# Nanobody design against a HEPN domain-containing protein

The target is a HEPN domain-containing protein, with this sequence: MSQIQALIEKARRYLRSADLLIHDGDYDSAVSRSYYAMFYSAEAALLKKEMTFTSHKAVISAFGRYFVKTGIFDKRLGRDLNIIFGERQLGDYESNFSISKDNARHAFESARGFVDQVAEWLKSDLSDD

The starting nanobody, numbered sequentially along its chain, is: DVQLQESGGGLVQAGGSLRLSCAASGSVTSITYSGWWRQAPGKEREFVARIYGGEDTFLADSVKGRFTISIDSAENTLALQMNRLKPEDTAVYYCFAFDGGIYWGQGTQVTVSS

Modelled complex:
Amino acid sequence: MSQIQALIEKARRYLRSADLLIHDGDYDSAVSRSYYAMFYSAEAALLKKEMTFTSHKAVISAFGRYFVKTGIFDKRLGRDLNIIFGERQLGDYESNFSISKDNARHAFESARGFVDQVAEWLKSDLSDD
Amino acid sequence: DVQLQESGGGLVQAGGSLRLSCAASGSVTSITYSGWWRQAPGKEREFVARIYGGEDTFLADSVKGRFTISIDSAENTLALQMNRLKPEDTAVYYCFAFDGGIYWGQGTQVTVSS
């Protein structure tokens, strides 16, 4: 299995985990899983261009630069990735903060859409010679 | 140093309106990803609203249709317009912003009397 395929499969597992965590009422964990699903799929897209990075911020920035600003993906994908990165940090920040079901559901749906679009791009030969 | 500062809180009758402002300064150079949380006595902080990129908004169900979030990027300020206020909106309102990290204001009290 290629490393790109492995990253997308991991992203899909994280989406399933996020959905289960929402049903369990563990909204902090659901947002985190949704974030990592998006993050791993972004890494998969960057790896298609033979790029890897050592920090989350670098991955997020590179995805914006090489896939959103170039028009490969709609600007909403870059926006959604940045939004969920912030939401994950809030969930990790304070134990007395209540992440709502609405926030977790919105994050999950954004992540599912993100992973679907990246996976579809990876399957289609969009990077023709 | 103070990097986010709220203003506009106070006492208001039920059905009334208030406009909260949050001014960013110092290390916070961008508030395009920012929002509001609130905390009623004896409760956890709860999400109210956030804005991303100055235009992508998301509001809690309890305030949809009554509250509006906006940014004045020229003034680097975040606003929360609160209409048709209810006693259950009584809380300390905290602004937050993401700019390389999480920043919080000191909070401003909103009290809605019946």

All structures and binding outcomes here are computed, not measured.

## Step 1: F96Y and I102W

Q: What happens when the binder's CDR3 receives both F96Y and I102W?

A: Computed binding goes up, and this design becomes the running best. I102 lay against the target's Q89, L90 and Y93. W102 gives up Y93, keeps Q89 and L90, and adds both packing and a hydrogen bond to the backbone of G86. Y96 holds no lasting contact where F96 touched L90. The binder's F98 and W104 also leave L90, while F98 reaches the target's F85.

Glycine leaves a helix backbone exposed, which may suit tryptophan's broad ring and NH donor. The replacements arrive together, though, so neither can claim the gain.

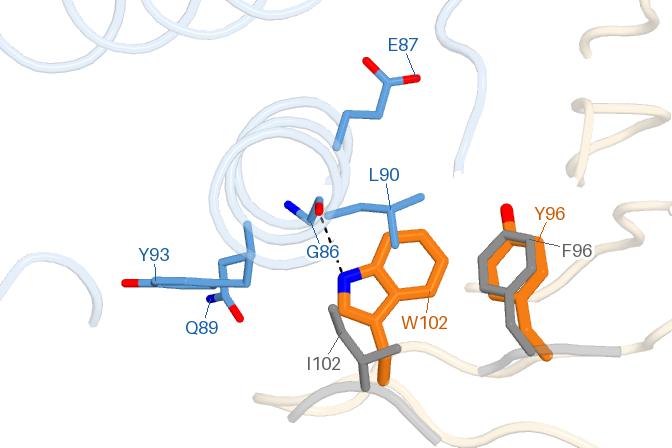
I102W and F96Y near the target's G86, Q89, L90 and Y93, with old side chains gray, new ones orange and target residues blue. These views use one predicted model apiece and draw its polar contacts as dashes; some don't hold up in repeat predictions, and the text doesn't count them.

## Step 2: Y33F

Q: How does the binder respond when Y33F removes a hydroxyl from CDR1?

A: It is predicted to bind more tightly, and F33 joins the running best. Y33 touched the target's N82, I83 and G86 and hydrogen-bonded to the I83 backbone. F33 keeps only the packing against I83. Elsewhere, the binder's E44 gains the target's S98, its G100 makes a backbone hydrogen bond to Q89, and its Y52 leaves N82. The lost bond seems dispensable, perhaps because the binder settles better without it.

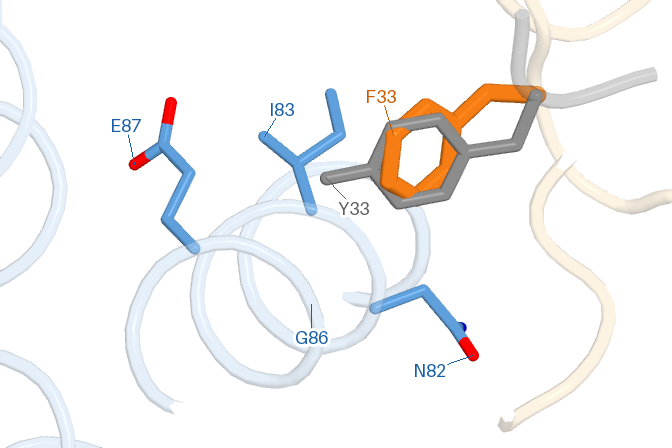
Y33F beside the target's N82, I83, G86 and E87.

## Step 3: F58L

Q: What does F58L, which trades a CDR2 ring for a branched side chain, do?

A: Computed binding stays about level, and the running best keeps F58. The phenylalanine rests against the target's H106, which leucine only grazes. That ring contact appears to contribute little.

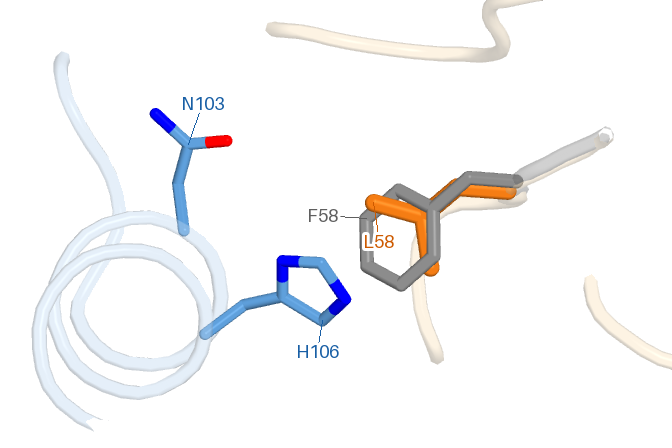
F58L with the target's N103 and H106.

## Step 4: R50E

Q: What follows from reversing a CDR2 charge with R50E?

A: The design comes out far behind in the prediction and is set aside. In the running best, R50 lies against the target's I83 and forms a salt bridge with E87. With glutamate, no reliable binding arrangement emerges. A likely reason is that the shorter, acidic side chain removes the bridge and would bring negative charge toward E87.

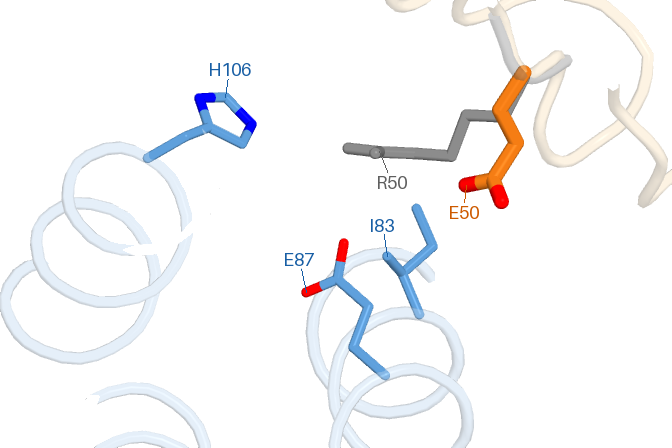
R50E, laid onto the earlier design's pose, with the target's I83, E87 and H106.

## Step 5: F33H and G101R

Q: How do F33H in CDR1 and G101R in CDR3 fare together?

A: The modelled interface improves, and both replacements enter the running best. H33 sits against the target's I83 as F33 did, so a more polar ring can fill that place. R101, like the glycine before it, only brushes the target's Q89. These contacts do not explain the gain, and it cannot be assigned to either replacement.

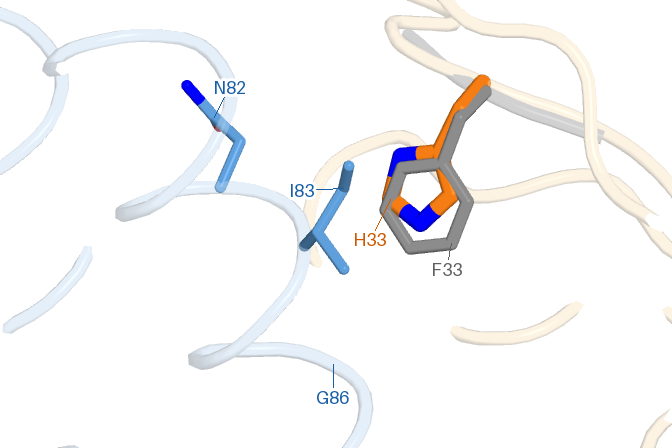
F33H near the target's N82, I83 and G86.

## Step 6: D56R and F98M

Q: What comes of pairing D56R in CDR2 with F98M in CDR3?

A: Computed binding goes down sharply, so neither is kept. The binder's D56 forms a salt bridge with the target's R79, and its F98 covers F85, G86 and Q89 on a target helix. The variant cannot be placed with confidence. Arginine would face a like charge, and flexible methionine lacks a flat ring, so either could be responsible.

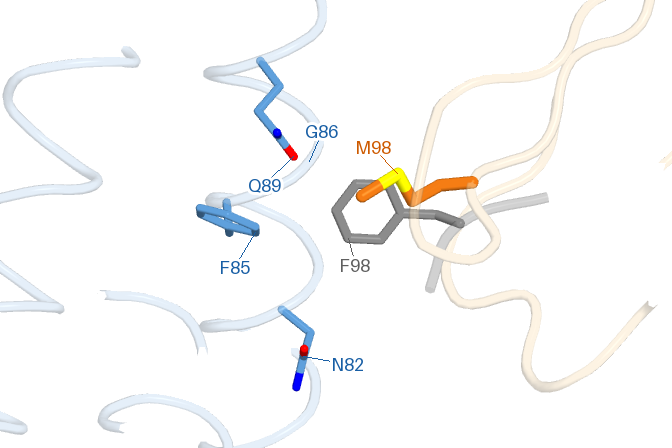
F98M with the target's N82, F85, G86 and Q89.

## Step 7: Y52D

Q: What is the effect of Y52D, a small acid in place of a CDR2 ring?

A: The prediction is essentially a tie, and Y52 stays. Tyrosine lies against the target's R79 and I83. Aspartate keeps both contacts and adds a salt bridge with R79. The binder's D61 also gains a backbone hydrogen bond to the target's D102, while W102 of the binder loses Q89. The new polar bonds may simply offset the loss of ring surface.

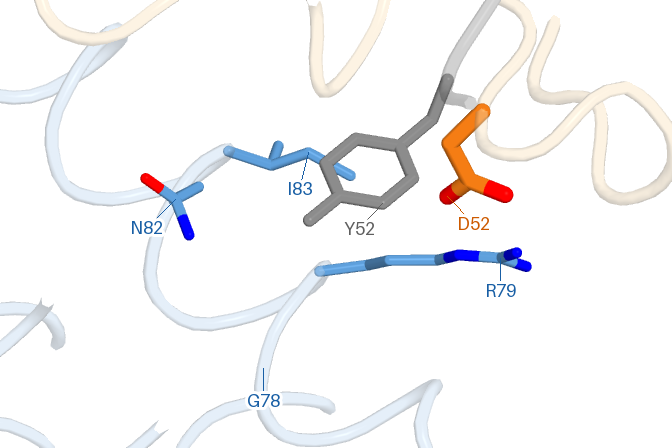
Y52D beside the target's G78, R79, N82 and I83.

## Step 8: T32Q and D56G

Q: Where do T32Q in CDR1 and D56G in CDR2 leave the design?

A: It is predicted to bind more weakly, and the running best stands. T32 touches the target's N82, whereas Q32 finds no stable partner. G56 hardly reaches the target's R79, so the salt bridge is gone. The binder's H33 now hydrogen-bonds to N82, and its Y52 and F98 pack there too, apparently without making up the difference. The missing bridge is a plausible cause, but T32Q may share the cost.

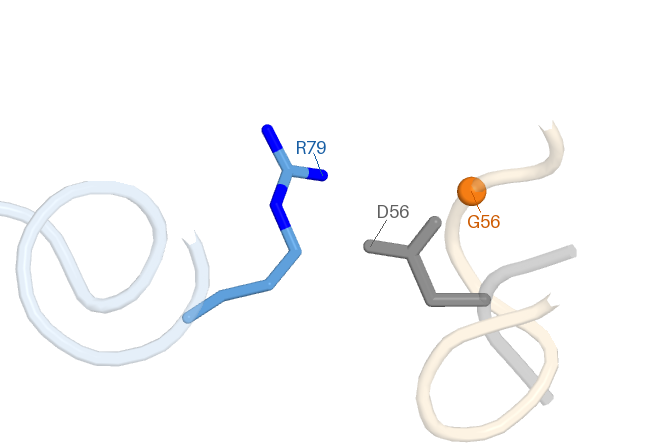
D56G and the target's R79.

## Step 9: F98L

Q: What happens with F98L alone in CDR3?

A: The modelled interface deteriorates badly, and F98 is retained. Its ring spreads over the target's F85, G86 and Q89, while the leucine variant has no dependable position on the target. Since this is a lone replacement, hydrophobicity by itself seems insufficient. A flat ring probably fits the surface beside G86 better than a branched chain.

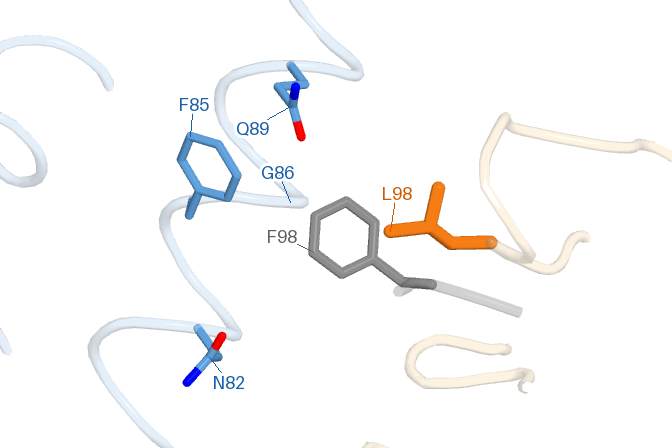
F98L with the target's N82, F85, G86 and Q89.

## Step 10: R50H

Q: How does the binder fare with R50H in CDR2?

A: Predicted binding is much weaker, and the replacement is dropped. The computation settles on no clear complex. Histidine is shorter than arginine and mostly uncharged at neutral pH, so it probably cannot both lie along the target's I83 and pair with E87. Avoiding a negative charge here is apparently not enough.

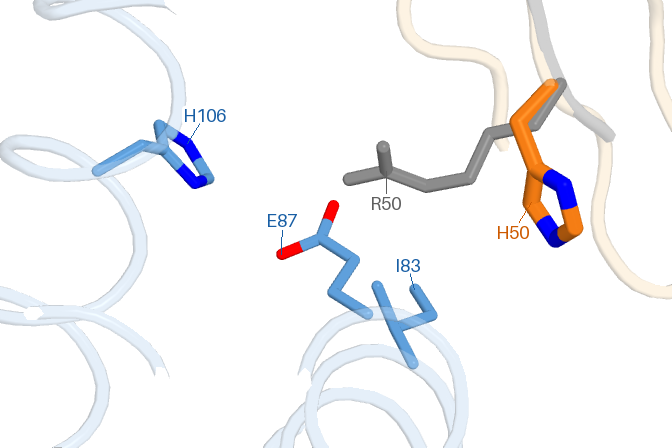
R50H, laid onto the earlier design's pose, near the target's I83, E87 and H106.

## Step 11: R50E and Y52L

Q: What results when R50E is combined with Y52L in the same loop?

A: This pair falls far behind in the prediction and is not carried forward. R50's bridge to the target's E87 and Y52's packing on R79 and I83 give way to an uncertain placement. R50E has a similar effect alone, so leucine offers no rescue, and its own effect remains hidden.

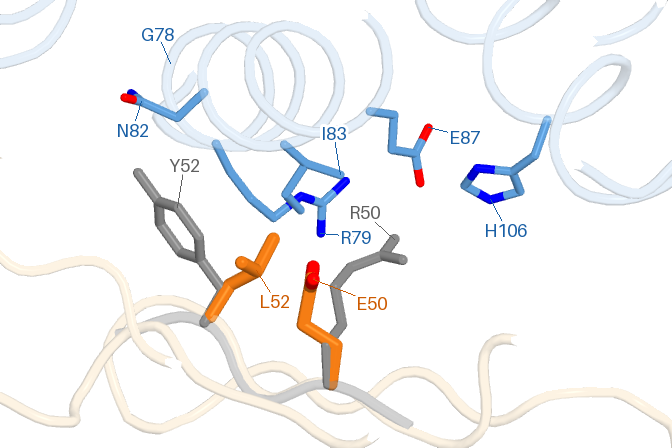
Y52L and R50E, laid onto the earlier design's pose, with the target's R79, I83 and E87.

## Step 12: T32Y and F98T

Q: What do T32Y in CDR1 and F98T in CDR3 do together?

A: Computed binding drops steeply, leaving the running best unchanged. T32 ordinarily meets the target's N82, and F98 meets F85, G86 and Q89, but this variant yields no trustworthy arrangement. Small, polar threonine is unlikely to cover the ring's patch. Tyrosine could also crowd N82, though the pair cannot show that.

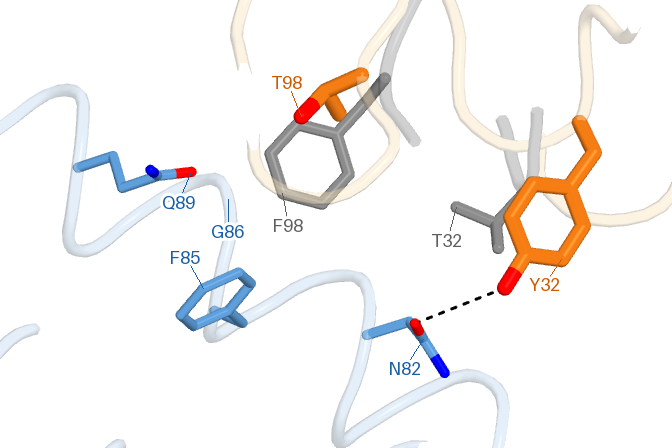
F98T and T32Y near the target's N82, F85, G86 and Q89.

## Step 13: R50K and F98D

Q: How does the binder respond to R50K in CDR2 with F98D in CDR3?

A: It is predicted to bind far more weakly, and both replacements are discarded. No convincing complex forms in the model. Lysine preserves the charge that R50 offers the target's E87, but aspartate puts a charge where F98 packed beside F85 and G86. That change could account for the whole loss, so whether lysine can stand in for arginine remains open.

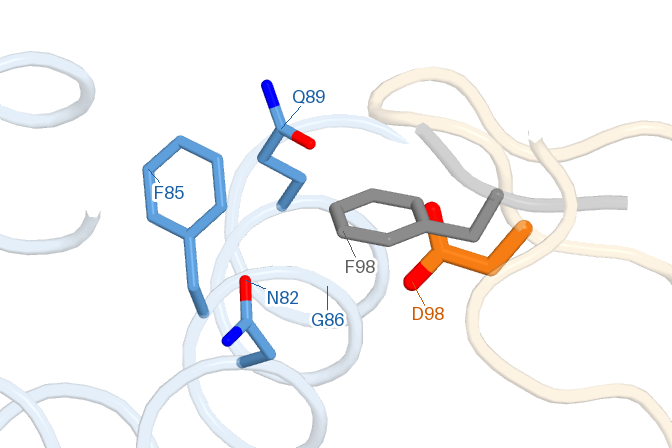
F98D with the target's N82, F85, G86 and Q89.

## Step 14: Y52I

Q: What does Y52I do on its own in CDR2?

A: The design comes out a long way behind in the prediction, so Y52 remains. Tyrosine contacts the target's R79 and I83, but with isoleucine the binder's placement is unresolved. Aspartate is tolerated here, so losing the ring cannot be the whole explanation. The site may need a group that can engage R79, or it may dislike branching close to the backbone.

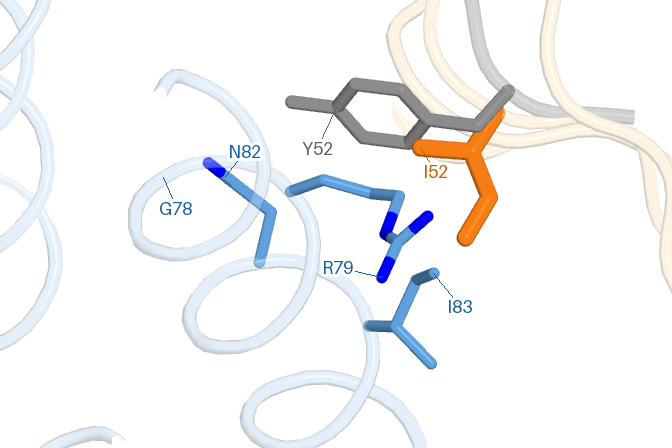
Y52I, laid onto the earlier design's pose, with the target's G78, R79, N82 and I83.

## Step 15: R50V and Y52K

Q: What follows when CDR2 takes both R50V and Y52K?

A: The modelled interface deteriorates severely, and neither is adopted. V50 still touches the target's I83 but cannot bridge to E87. K52 touches R79 and loses I83. The binder's D56 also loses its bridge to R79, and its W102 leaves Q89. Lysine beside R79 may disturb the charge pairing, and packing on I83 alone seems a poor substitute for R50, though the two effects cannot be separated.

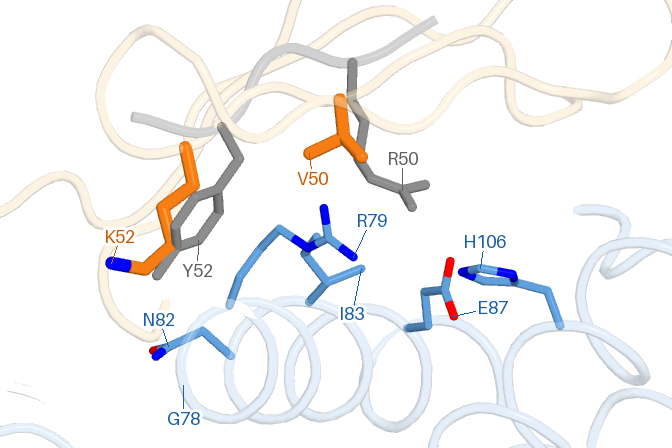
Y52K and R50V near the target's R79, I83 and E87.

## Step 16: R50G and F98Y

Q: How do R50G in CDR2 and F98Y in CDR3 turn out?

A: Computed binding goes down by a wide margin, and the running best holds. The variant's position is too uncertain to read contacts from. Glycine removes the side chain that met the target's I83 and E87, which may be enough. Tyrosine preserves a ring for F85, G86 and Q89, so this pair does not establish whether its hydroxyl is harmful.

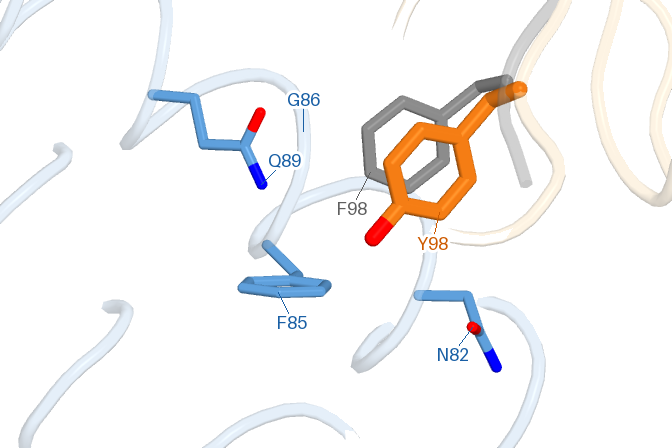
F98Y, laid onto the earlier design's pose, with the target's N82, F85, G86 and Q89.

## Step 17: D56Q and R101N

Q: What happens when D56Q in CDR2 accompanies R101N in CDR3?

A: Much weaker binding is predicted, with no reliable complex, and the pair is left behind. Neutral glutamine cannot reproduce D56's salt bridge with the target's R79, whereas R101 only skims Q89. This points toward D56Q, although R101 arrived in an improving step and could matter in ways its contacts do not reveal.

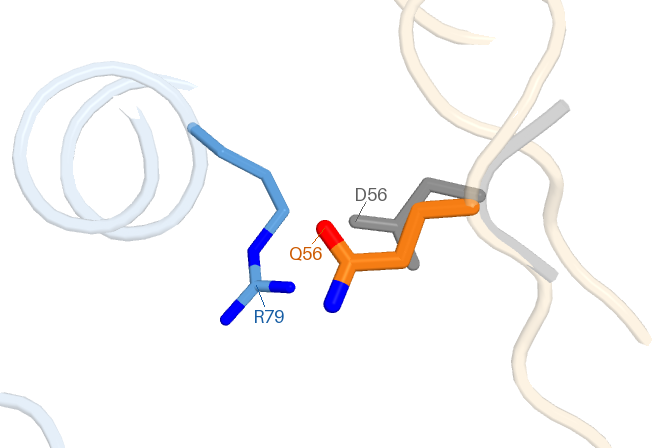
D56Q, laid onto the earlier design's pose, beside the target's R79.

## Step 18: F58H

Q: What is the effect of F58H, a more polar ring in CDR2?

A: Computed binding scarcely moves, and F58 stays. Histidine does not maintain phenylalanine's contact with the target's H106. As with leucine, giving up that packing seems to cost little.

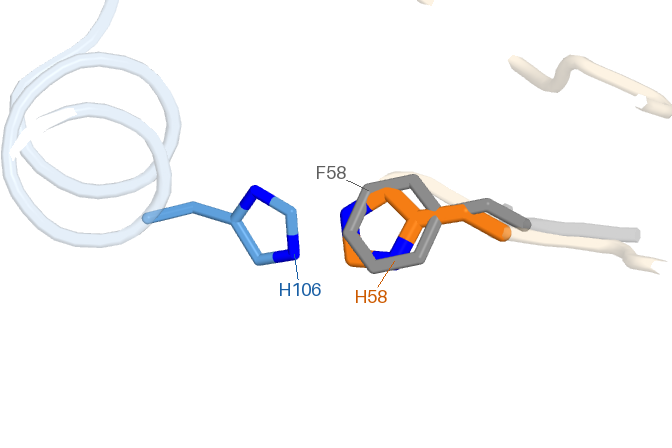
F58H with the target's H106.

## The overall best design

The design from step 5 is the overall best. It differs from the start by Y33H, F96Y, G101R and I102W, is predicted to bind far more tightly, and has a confidently modelled interface.

Its sequence is: DVQLQESGGGLVQAGGSLRLSCAASGSVTSITHSGWWRQAPGKEREFVARIYGGEDTFLADSVKGRFTISIDSAENTLALQMNRLKPEDTAVYYCYAFDGRWYWGQGTQVTVSS

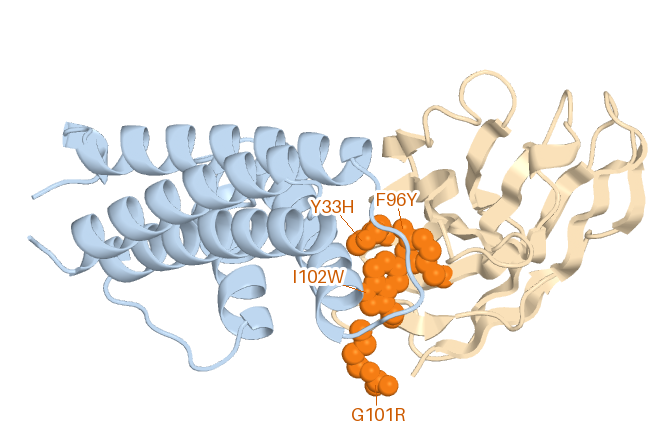
The whole final complex, with the target pale blue, the binder pale orange and side chains that differ from the start as orange spheres.

## What this target wants

The predictions favor a binder that covers the target helix around I83 and G86 and matches the nearby charges. The firmest preferences are arginine at binder position 50, reaching I83 and E87, and phenylalanine at 98, lying over F85, G86 and Q89. An acid at 56 facing R79 also looks valuable, although it is only ever replaced alongside another residue.

Binder position 52 accepts tyrosine or aspartate, and 33 does well with phenylalanine or histidine against I83. Tryptophan at 102, bonded to the G86 backbone, is favored in company with Y96. Position 58 is permissive. The framework's W37, E44, R45 and W104 meet the target's N96–S98 loop, but their preferences are untested.

The predictions argue against shortening R50 or reversing its charge, removing the ring at 98, neutralizing or reversing D56, and placing isoleucine at 52.